Mutating an antibody Fv against a WYL domain-containing protein

The target is a WYL domain-containing protein from Alphaproteobacteria.

Target sequence: MDTIRQGCWREEAVAIGYVDKAGASTERTILPLAITYLDRNLMVLAWCRLREAFRMFEANRISKAQLAGERFRPRRAGLLRSYLAQLQARQR

Starting Fv, with heavy chain (HC) and light chain (LC) each numbered sequentially: VH: QVQLVQSGAEVKKPGASVKVSCKASGYTFKNRLIHWVRQAPGQGLEWIGEFDAEDGETNYNEKFKSKATMTVDTSTNTAYMELSSLRSEDTAVYYCASKFEKFNDGYYDYWGQGTLVTVSS VL: DIQMTQSPSSLSASVGDRVTITCSASSSVSFLYWYQQKPGKAPKLLIYDTSNLQSGVPSRFSGSGSGTDYTFTISSLQPEDIATYYCQQKSGGVITFGQGTKVEIK

The predicted pose of the binder on its target:
């Protein structure tokens, strides 16, 4: 989680390993935007490069993380506002 | 070495169906997102839809919801797209595509060679 | 669905010229992608996440932009750059391509 927090603060891409509910492992690059609690789970709100979409990742399913050295554009604040707007639209 | 190899060209009459295959080697579709894109002769790229092999969800371009059916057989590592009720305007090259990342490595974009489907009487 | 409009639809330029292609979205998008397609071939990704150069792509290619307005540039056109170029975005689970820009050598 410290690497994810650094990615958020530094506006830097993070390479992660991720384990789904079925135990299958995948690897991807995320642009981490925020860390929050949802349904008693610590969640990472991010842009998923592989999916070309915003996604939430359960922190306890992140098996490994490393700063990728790549700062991202557009910047985190704008991306986070866009994602939150998408989430609000789904609730309506 | 990653390859997406598609089935061969098809000639069909209006009203028929066709099933295009896309087999991966050096790459697994399991837990991946597979896209289908078409290109009519002399025209641009048109997204048909995506199949998410992570959970079996499909997401179709509204234009193609009643035309295309996408599936993936993970045991044979093959993606399929079936087109029904073919019309002459469905004449196009059909591509499968998928993206790949490896932990702290490159970002890769793989496309099949394309499958020409010709619909004529 | 977000509409993507490329400009120009086609262009002809001399070797060594700077070429600029624009892609305008009907509403704000988060990231934009640029593809090159040579005749008879599948598209090839050049630029991902708006401005990131794909591995193996020459540095004369670049991308920029935000919101609704995005730009693709070839700093010094080469004969092998004859192709059609497409922008692409994904929003709300829907992928949209621009209509394409044909680039030719004079």
């Amino acid at each position: 989680m410290d690497t994810i927090r650094q990615g958020c603060w530094r506006e830097e891409a993070v390479a992660i390993g991720y384990v789904d509910k079925a135990g299958a492992s995948t690897e991807r690059t995320i642009l981490p935007l925020a860390i929050t609690y949802l349904d008693r789970n610590l969640m990472v709100l991010a842009w998923c490069r592989l999916r070309e979409a915003f996604r939430m990742f359960e922190a306890n399913r992140i098996s490994k993380a490393q700063l990728a050295g790549e700062r991202f554009r557009p910047r985190r604040a704008g991306l986070l506002r866009s994602y939150l707007a998408q989430l609000q639209a789904r609730q309506r | 070495q990653v390859q997406l190899v598609q089935s061969g060209a098809e000639v069909k009459k209006p009203g028929a169906s066709v099933k295009v295959s896309c087999k991966a080697s050096g790459y697994t579709f399991k837990n991946r997102l597979i896209h289908w894109v078409r290109q009519a002769p002399g025209q641009g790229l048109e997204w048909i839809g995506e199949f998410d092999a992570e959970d079996g969800e499909t997401n179709y371009n509204e234009k193609f919801k009643s035309k295309a059916t996408m599936t993936v057989d993970t045991s044979t590592n093959t993606a399929y797209m079936e087109l029904s009720s073919l019309r002459s305007e469905d004449t196009a090259v059909y591509y499968c595509a998928s993206k790949f990342e490896k932990f702290n490595d490159g970002y890769y974009d793989y496309w099949g060679q394309g499958t020409l489907v010709t619909v004529s009487s | 669905d977000i509409q993507m409009t490329q400009s120009p639809s086609s262009l002809s330029a001399s070797v060594g010229d700077r070429v600029t292609i624009t892609c305008s979205a009907s509403s704000s998008v988060s990231f934009l992608y640029w593809y090159q397609q040579k005749p008879g071939k599948a598209p090839k990704l050049l630029i991902y996440d708006t401005s990131n150069l794909q591995s193996g792509v020459p540095s004369r290619f670049s991308g920029s932009g935000s919101g609704t307005d995005y730009t693709f540039t070839i700093s010094s056109l080469q004969p092998e750059d004859i192709a059609t170029y497409y922008c692409q975005q994904k929003s709300g689970g829907v992928i949209t391509f621009g209509q394409g820009t044909k680039v030719e050598i004079k």

All structures and binding effects described here are computed predictions, and none has been measured.

1. The mutant HC R32W/F100L, altered in CDR-H1 and CDR-H3, is far less likely to bind, by the model, than the starting design, which serves as the reference. HC R32 has no stable target contact in the reference and HC F100 only grazes target L50, yet the mutant cannot be placed reliably on the target. These sparse contacts do not explain the loss.

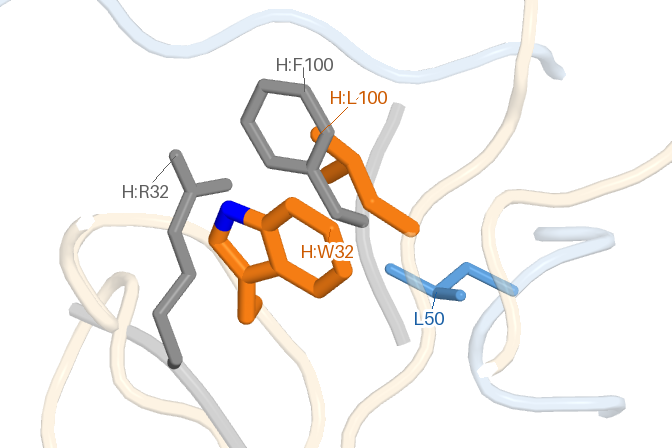
HC R32W/F100L is shown near target L50, with old side chains gray, new ones orange and target residues blue, as in all close-ups. The close-ups each come from a single predicted structure, whose polar contacts are dashed; the discussion ignores those that don't recur across predictions.

2. With HC E54G/K102S, in CDR-H2 and CDR-H3, predicted affinity is much lower, and no dependable binding mode emerges. In the reference, HC E54 forms salt bridges with target R51 and R55, despite the like charge of target D20 nearby, while HC K102 only brushes target E27. Glycine cannot make those bridges, a plausible cost, although the two mutations are not separated.

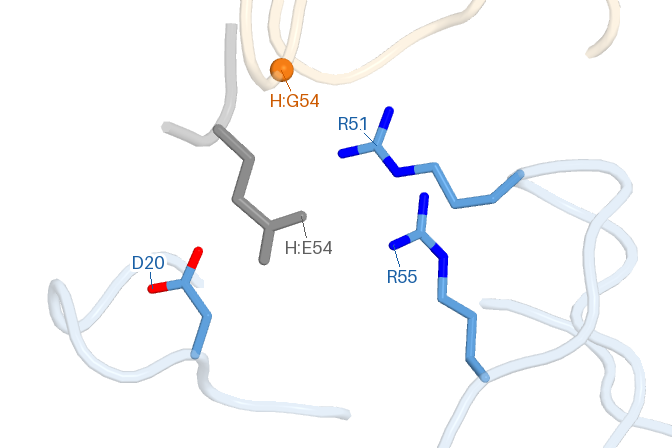
HC E54G is shown with target D20, R51 and R55.

3. The combination of HC F103P in CDR-H3 and LC N52K in CDR-L2 ranks better. Proline gives up phenylalanine's backbone hydrogen bond to target E27 and lies against a smaller patch, target A15, E27 and R28. Lysine turns a hydrogen bond with target E70 into a salt bridge, though it also approaches the positive target R49. Meanwhile, the bridge to target R55 passes from HC E54 to HC D52. The new charge pair, a stiffer loop or both may account for the gain. This mutant becomes the reference.

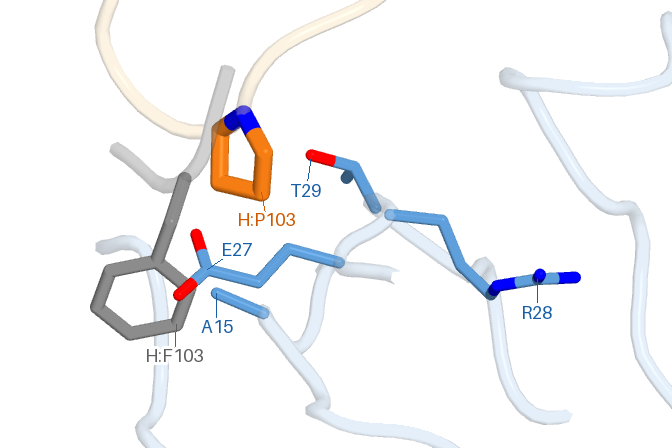
HC F103P is shown with target A15, E27, R28 and T29, the old binder superposed on the new pose.

4. Pairing HC P103S with LC F31A, in CDR-L1, makes the modelled interaction far weaker and leaves the complex without a trustworthy structure. The reference's LC F31 rests on a nonpolar patch of target L31, W47, P74 and L79, which alanine is probably too small to cover. Serine also removes the proline ring beside target A15, E27 and R28, so either mutation may contribute.

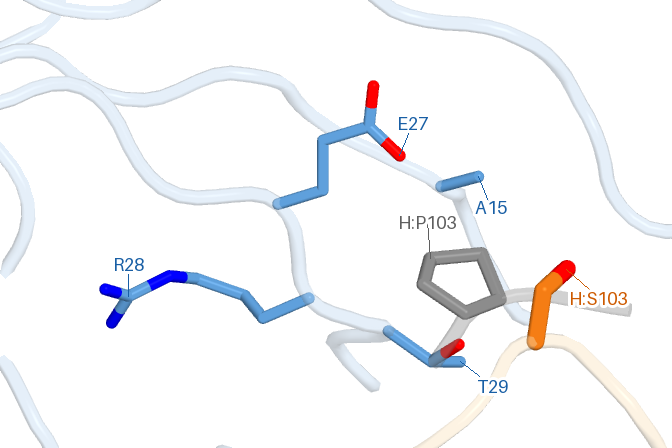
HC P103S is shown with target A15, E27, R28 and T29, the mutant superposed on the reference pose.

5. HC E101I, a single mutation in CDR-H3, ranks far worse, and the model finds no convincing placement for it. The glutamate hydrogen-bonds to both the side chain and backbone of target T29, on a strand, and lies against target R49 and L50. Isoleucine's side chain cannot form hydrogen bonds, which suggests that this site needs polar contacts that hydrocarbon bulk cannot replace.

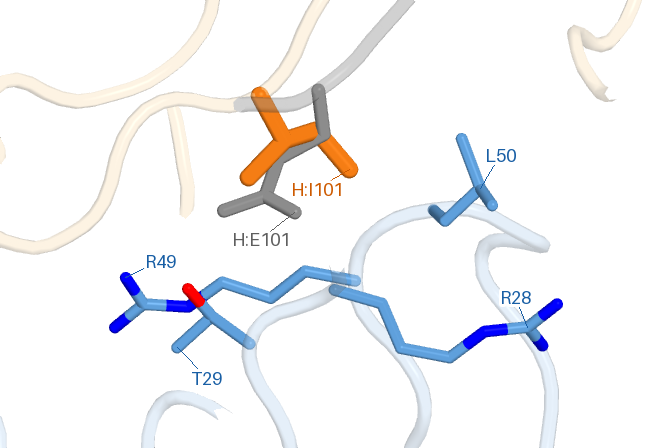
HC E101I is shown with target R28, T29, R49 and L50.

6. Predicted affinity is far lower for HC E54Y/LC Y33M, whose position on the target is uncertain. Tyrosine removes the charge that pairs HC E54 with target R51, and methionine replaces the CDR-L1 ring that sits against target E52. Losing the acid is a possible cause shared with mutant 2, but again a second mutation clouds the attribution.

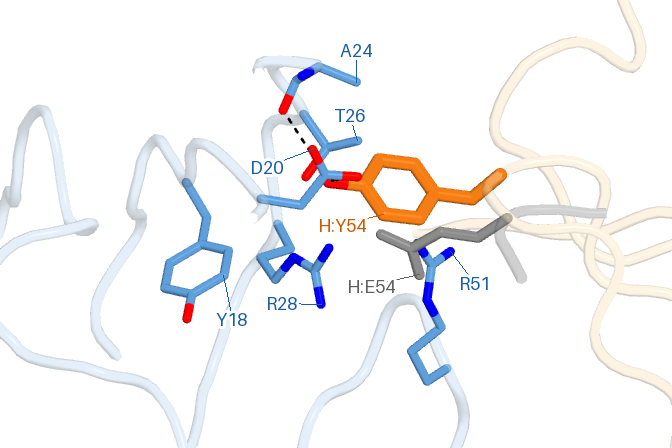
HC E54Y is shown with target Y18, D20, A24, T26, R28 and R51.

7. By the model, HC E101M/LC F31S is much less likely to bind, and it settles into no reliable arrangement. Methionine is flexible but a poor substitute for glutamate's hydrogen bonds to target T29. Serine puts a small polar group where phenylalanine covers target L31, W47, P74 and L79. Either change could be enough to undermine the interface.

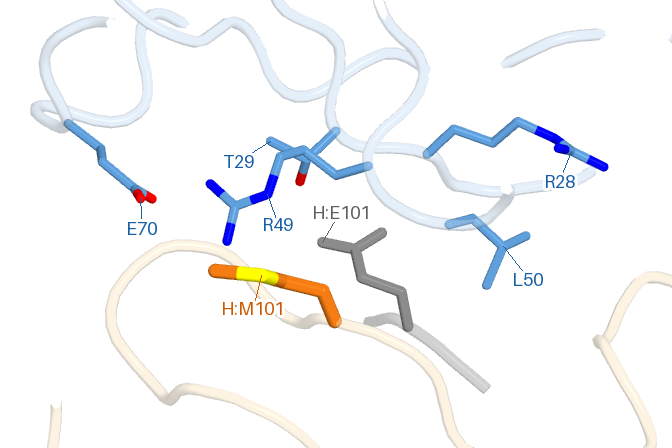
HC E101M is shown with target R28, T29, R49, L50 and E70.

8. With LC G92M, in CDR-L3, the modelled interaction gets stronger. Glycine scarcely reaches target Q86, whereas methionine lies along Q86 and R90, a turn apart on the target's C-terminal helix. Both are polar residues with hydrocarbon stems, and covering those stems probably supplies the benefit. The bridge to target R55 also returns from HC D52 to HC E54. The mutation is kept in the new reference.

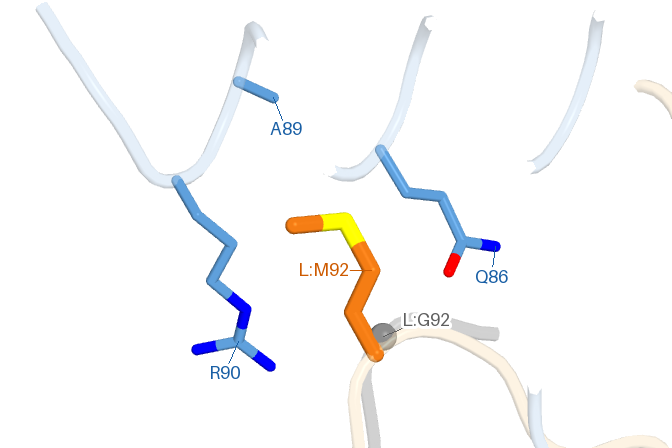
LC G92M is shown with target Q86, A89 and R90.

9. HC E101Q/LC K52D ranks far worse and yields no credible model of the complex. Glutamine keeps glutamate's size and could still hydrogen-bond to target T29, but it lacks a negative charge to complement target R28 and R49. Aspartate reverses the charge that pairs LC K52 with target E70, inviting repulsion. This pair therefore cannot show whether glutamine alone would be tolerated.

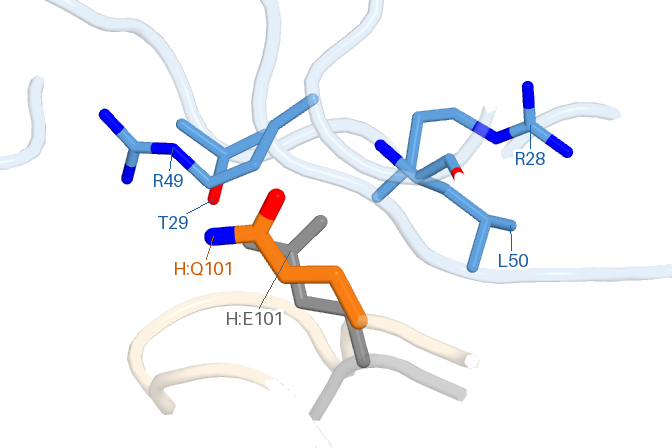
HC E101Q is shown with target R28, T29, R49 and L50, the mutant superposed on the reference pose.

10. For HC E101L/LC F31L, the modelled interaction gets much weaker, and the binding mode is unresolved. At HC 101, leucine, like isoleucine, offers no side-chain hydrogen bonds to target T29. At LC 31 it remains hydrophobic but lacks the flat ring that meets target L31 and W47. Given mutant 5, the HC mutation could explain the result by itself.

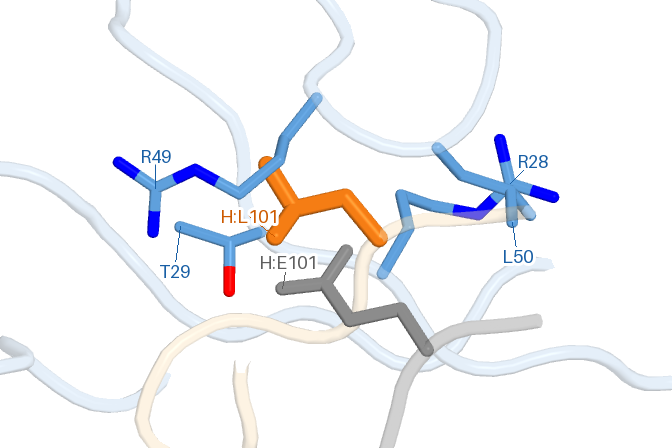
HC E101L is shown with target R28, T29, R49 and L50, the mutant superposed on the reference pose.

11. The double tryptophan mutant HC R32W/LC F31W has far lower predicted affinity. HC W32, like the arginine, only skims target R51. LC W31 keeps phenylalanine's contacts and adds target R73, and HC D52 and E54 gain salt bridges to target R55 and R28, respectively. However, LC K52 loses its contact with target R49, and LC M92 with target R90. The extra bulk may shift the Fv, but the contacts do not clearly explain so large a drop.

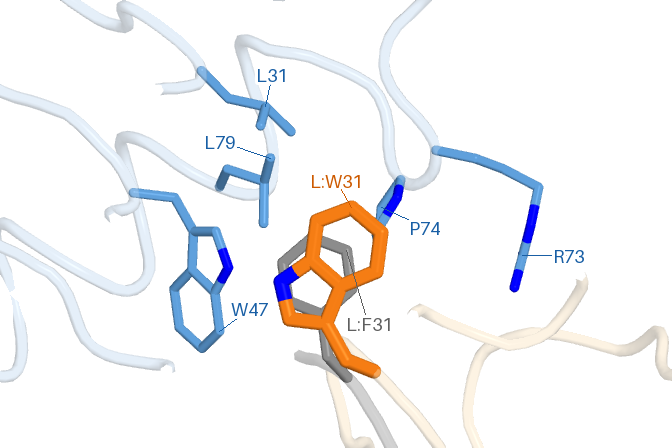
LC F31W is shown with target L31, W47, R73, P74 and L79.

12. HC N31G/Y107L, in CDR-H1 and CDR-H3, is more likely to bind, by the model. Glycine drops a hydrogen bond to target D20 but keeps the backbone bond to target R51. Leucine gives up tyrosine's hydrogen bonds to target E52 and the R49 backbone, and nestles against target R49 and L50. Elsewhere, HC K30 reaches target A24 and LC S30 gains a backbone hydrogen bond to target R75, while HC P103 and LC F31 shed some contacts. The smaller residues may let the Fv seat more comfortably, though neither can be credited alone. Both are carried into the reference.

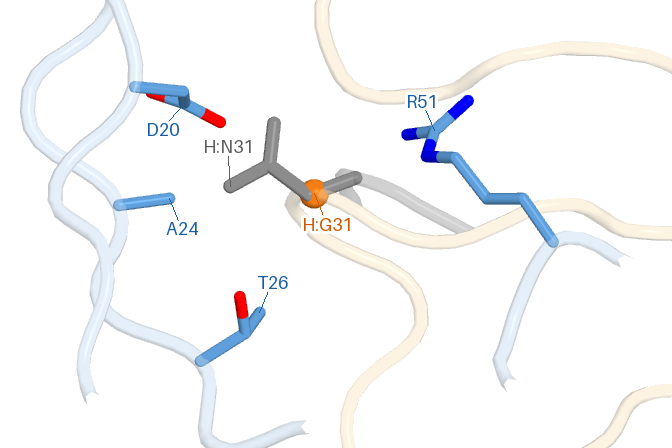
HC N31G is shown with target D20, A24, T26 and R51.

13. Predicted affinity is lower with the CDR-H2 pair HC D52I/E54D. Isoleucine forfeits the salt bridge from HC 52 to target R51. The shorter aspartate at HC 54 still pairs with target R51 but no longer with R55, and it stays close to the negative target D20. HC G31 also loses its backbone bond to target R51. Retaining an acid may be why the decline is milder than for the earlier HC 54 mutants.

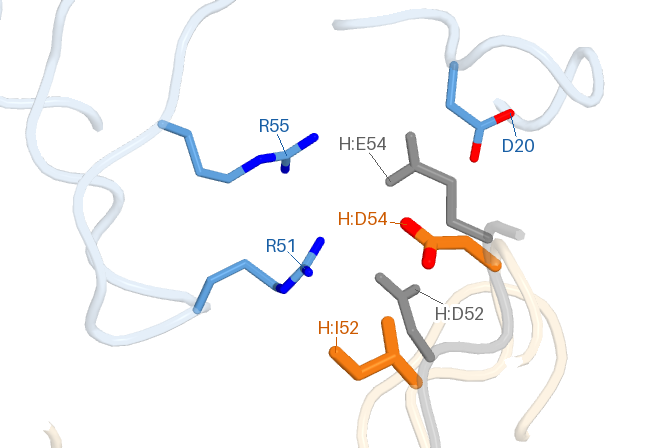
HC D52I/E54D is shown with target D20, R51 and R55.

14. The mutant HC P103L/LC S30G ranks far worse. Leucine touches target A15, E27 and R28, where the reference's proline now meets only E27. Glycine, in CDR-L1, loses serine's contact with target F54 and its backbone hydrogen bond to target R75. Both mutations allow more backbone freedom, which could outweigh the wider contact at HC 103.

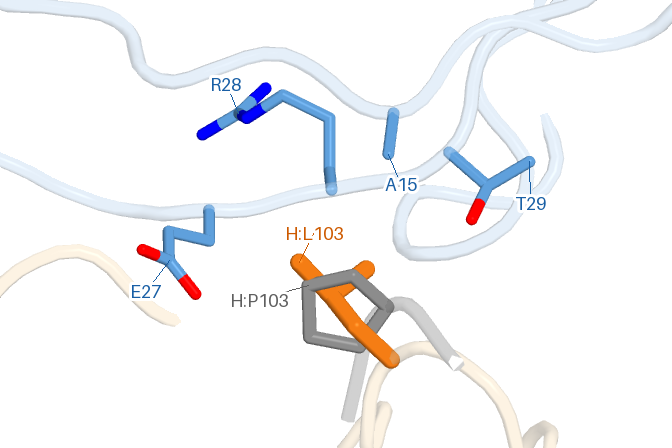
HC P103L is shown with target A15, E27, R28 and T29.

15. LC S30D/D49Y makes the modelled interaction far weaker. The aspartate at LC 30 trades target F54 and R75 for contact with target L79 and a hydrogen bond to target S82. In CDR-L2, LC D49 bridges to target R49 and hydrogen-bonds to target W47, whereas tyrosine makes only glancing contact with either. HC E101 picks up a salt bridge to target R49, but this apparently cannot make up for the combined losses.

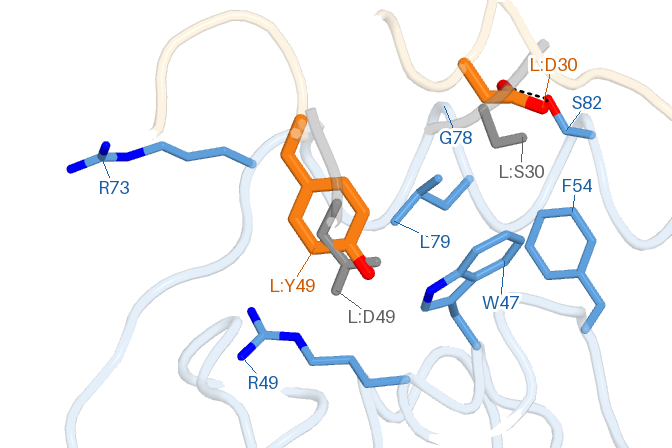
LC S30D/D49Y is shown with target W47, R49, F54, R73, G78, L79 and S82.

16. HC E54F is far less likely to bind, by the model. The ring settles against target Y18 and D20, but the salt bridges to target R51 and R55 disappear. Hydrogen bonds from LC S30 and D49 to target R75 and W47 go too. Because this mutation stands alone, it best supports the inference that HC 54 needs an acid, even with target D20 close by.

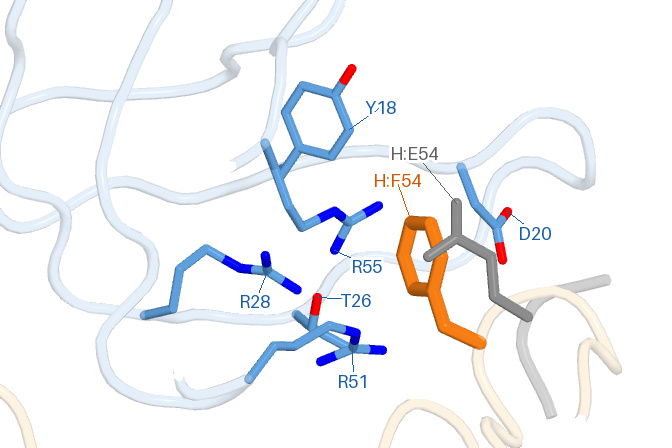
HC E54F is shown with target Y18, D20, T26, R28, R51 and R55.

17. With LC F31I, predicted affinity is much lower, and the Fv has no well-defined position on the target. Phenylalanine in the reference fits against target L31, W47, R75 and L79. Isoleucine is also hydrophobic, but its branched side chain probably cannot match the ring's reach and flat face. The mutants carrying alanine, serine, leucine or tryptophan here are consistent with a demand for this particular shape, though each has a second mutation.

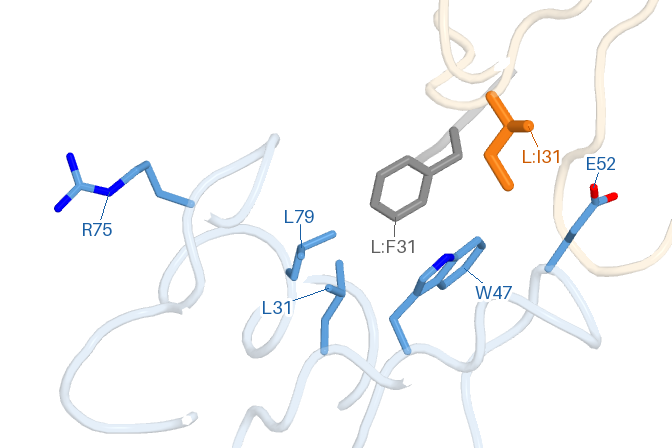
LC F31I is shown with target L31, W47, E52, R75 and L79.

The best design is mutant 12, which combines HC N31G/F103P/Y107L with LC N52K/G92M. It ranks far better than the starting Fv, and its interface is predicted with confidence.

Final sequence: VH: QVQLVQSGAEVKKPGASVKVSCKASGYTFKGRLIHWVRQAPGQGLEWIGEFDAEDGETNYNEKFKSKATMTVDTSTNTAYMELSSLRSEDTAVYYCASKFEKPNDGLYDYWGQGTLVTVSS VL: DIQMTQSPSSLSASVGDRVTITCSASSSVSFLYWYQQKPGKAPKLLIYDTSKLQSGVPSRFSGSGSGTDYTFTISSLQPEDIATYYCQQKSMGVITFGQGTKVEIK

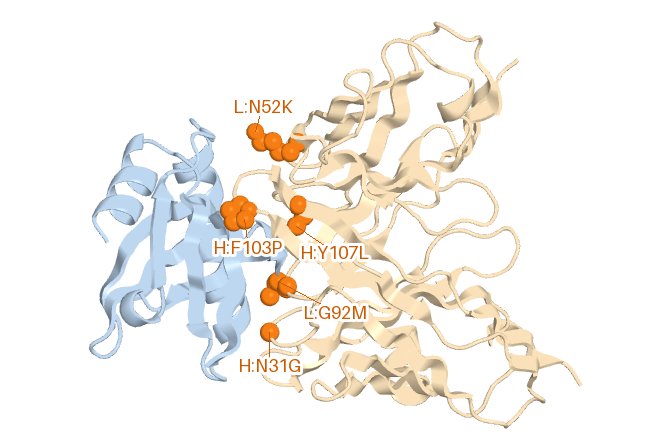
The whole final complex is shown with the target pale blue, the binder pale orange and the side chains that differ from the start as orange spheres.

Against this target, the predictions favor three anchors, each supported by a single mutation: glutamate at HC 101 to hydrogen-bond with target T29, glutamate at HC 54 to pair with target R51 and R55, and phenylalanine at LC 31 to cover target L31, W47 and L79. A further single mutation supports methionine at LC 92, lying along target Q86 and R90.

Around these, the predictions favor complementary charges: aspartates at HC 52 and LC 49 for target R51 and R49, and lysine at LC 52 for target E70. They also favor glycine at HC 31, proline at HC 103, leucine at HC 107 and serine at LC 30. All of these preferences rest on paired mutations and are less certain. HC K99 and LC Y33 and K90 surround target E52 in the final model, but their individual contributions are untested.

The changes to avoid, by the model, are replacing the interface acids with uncharged residues and altering the size or shape of the ring at LC 31. Added bulk is favored where it reaches uncovered surface, as at LC 92, but extra contacts alone do not ensure higher predicted affinity.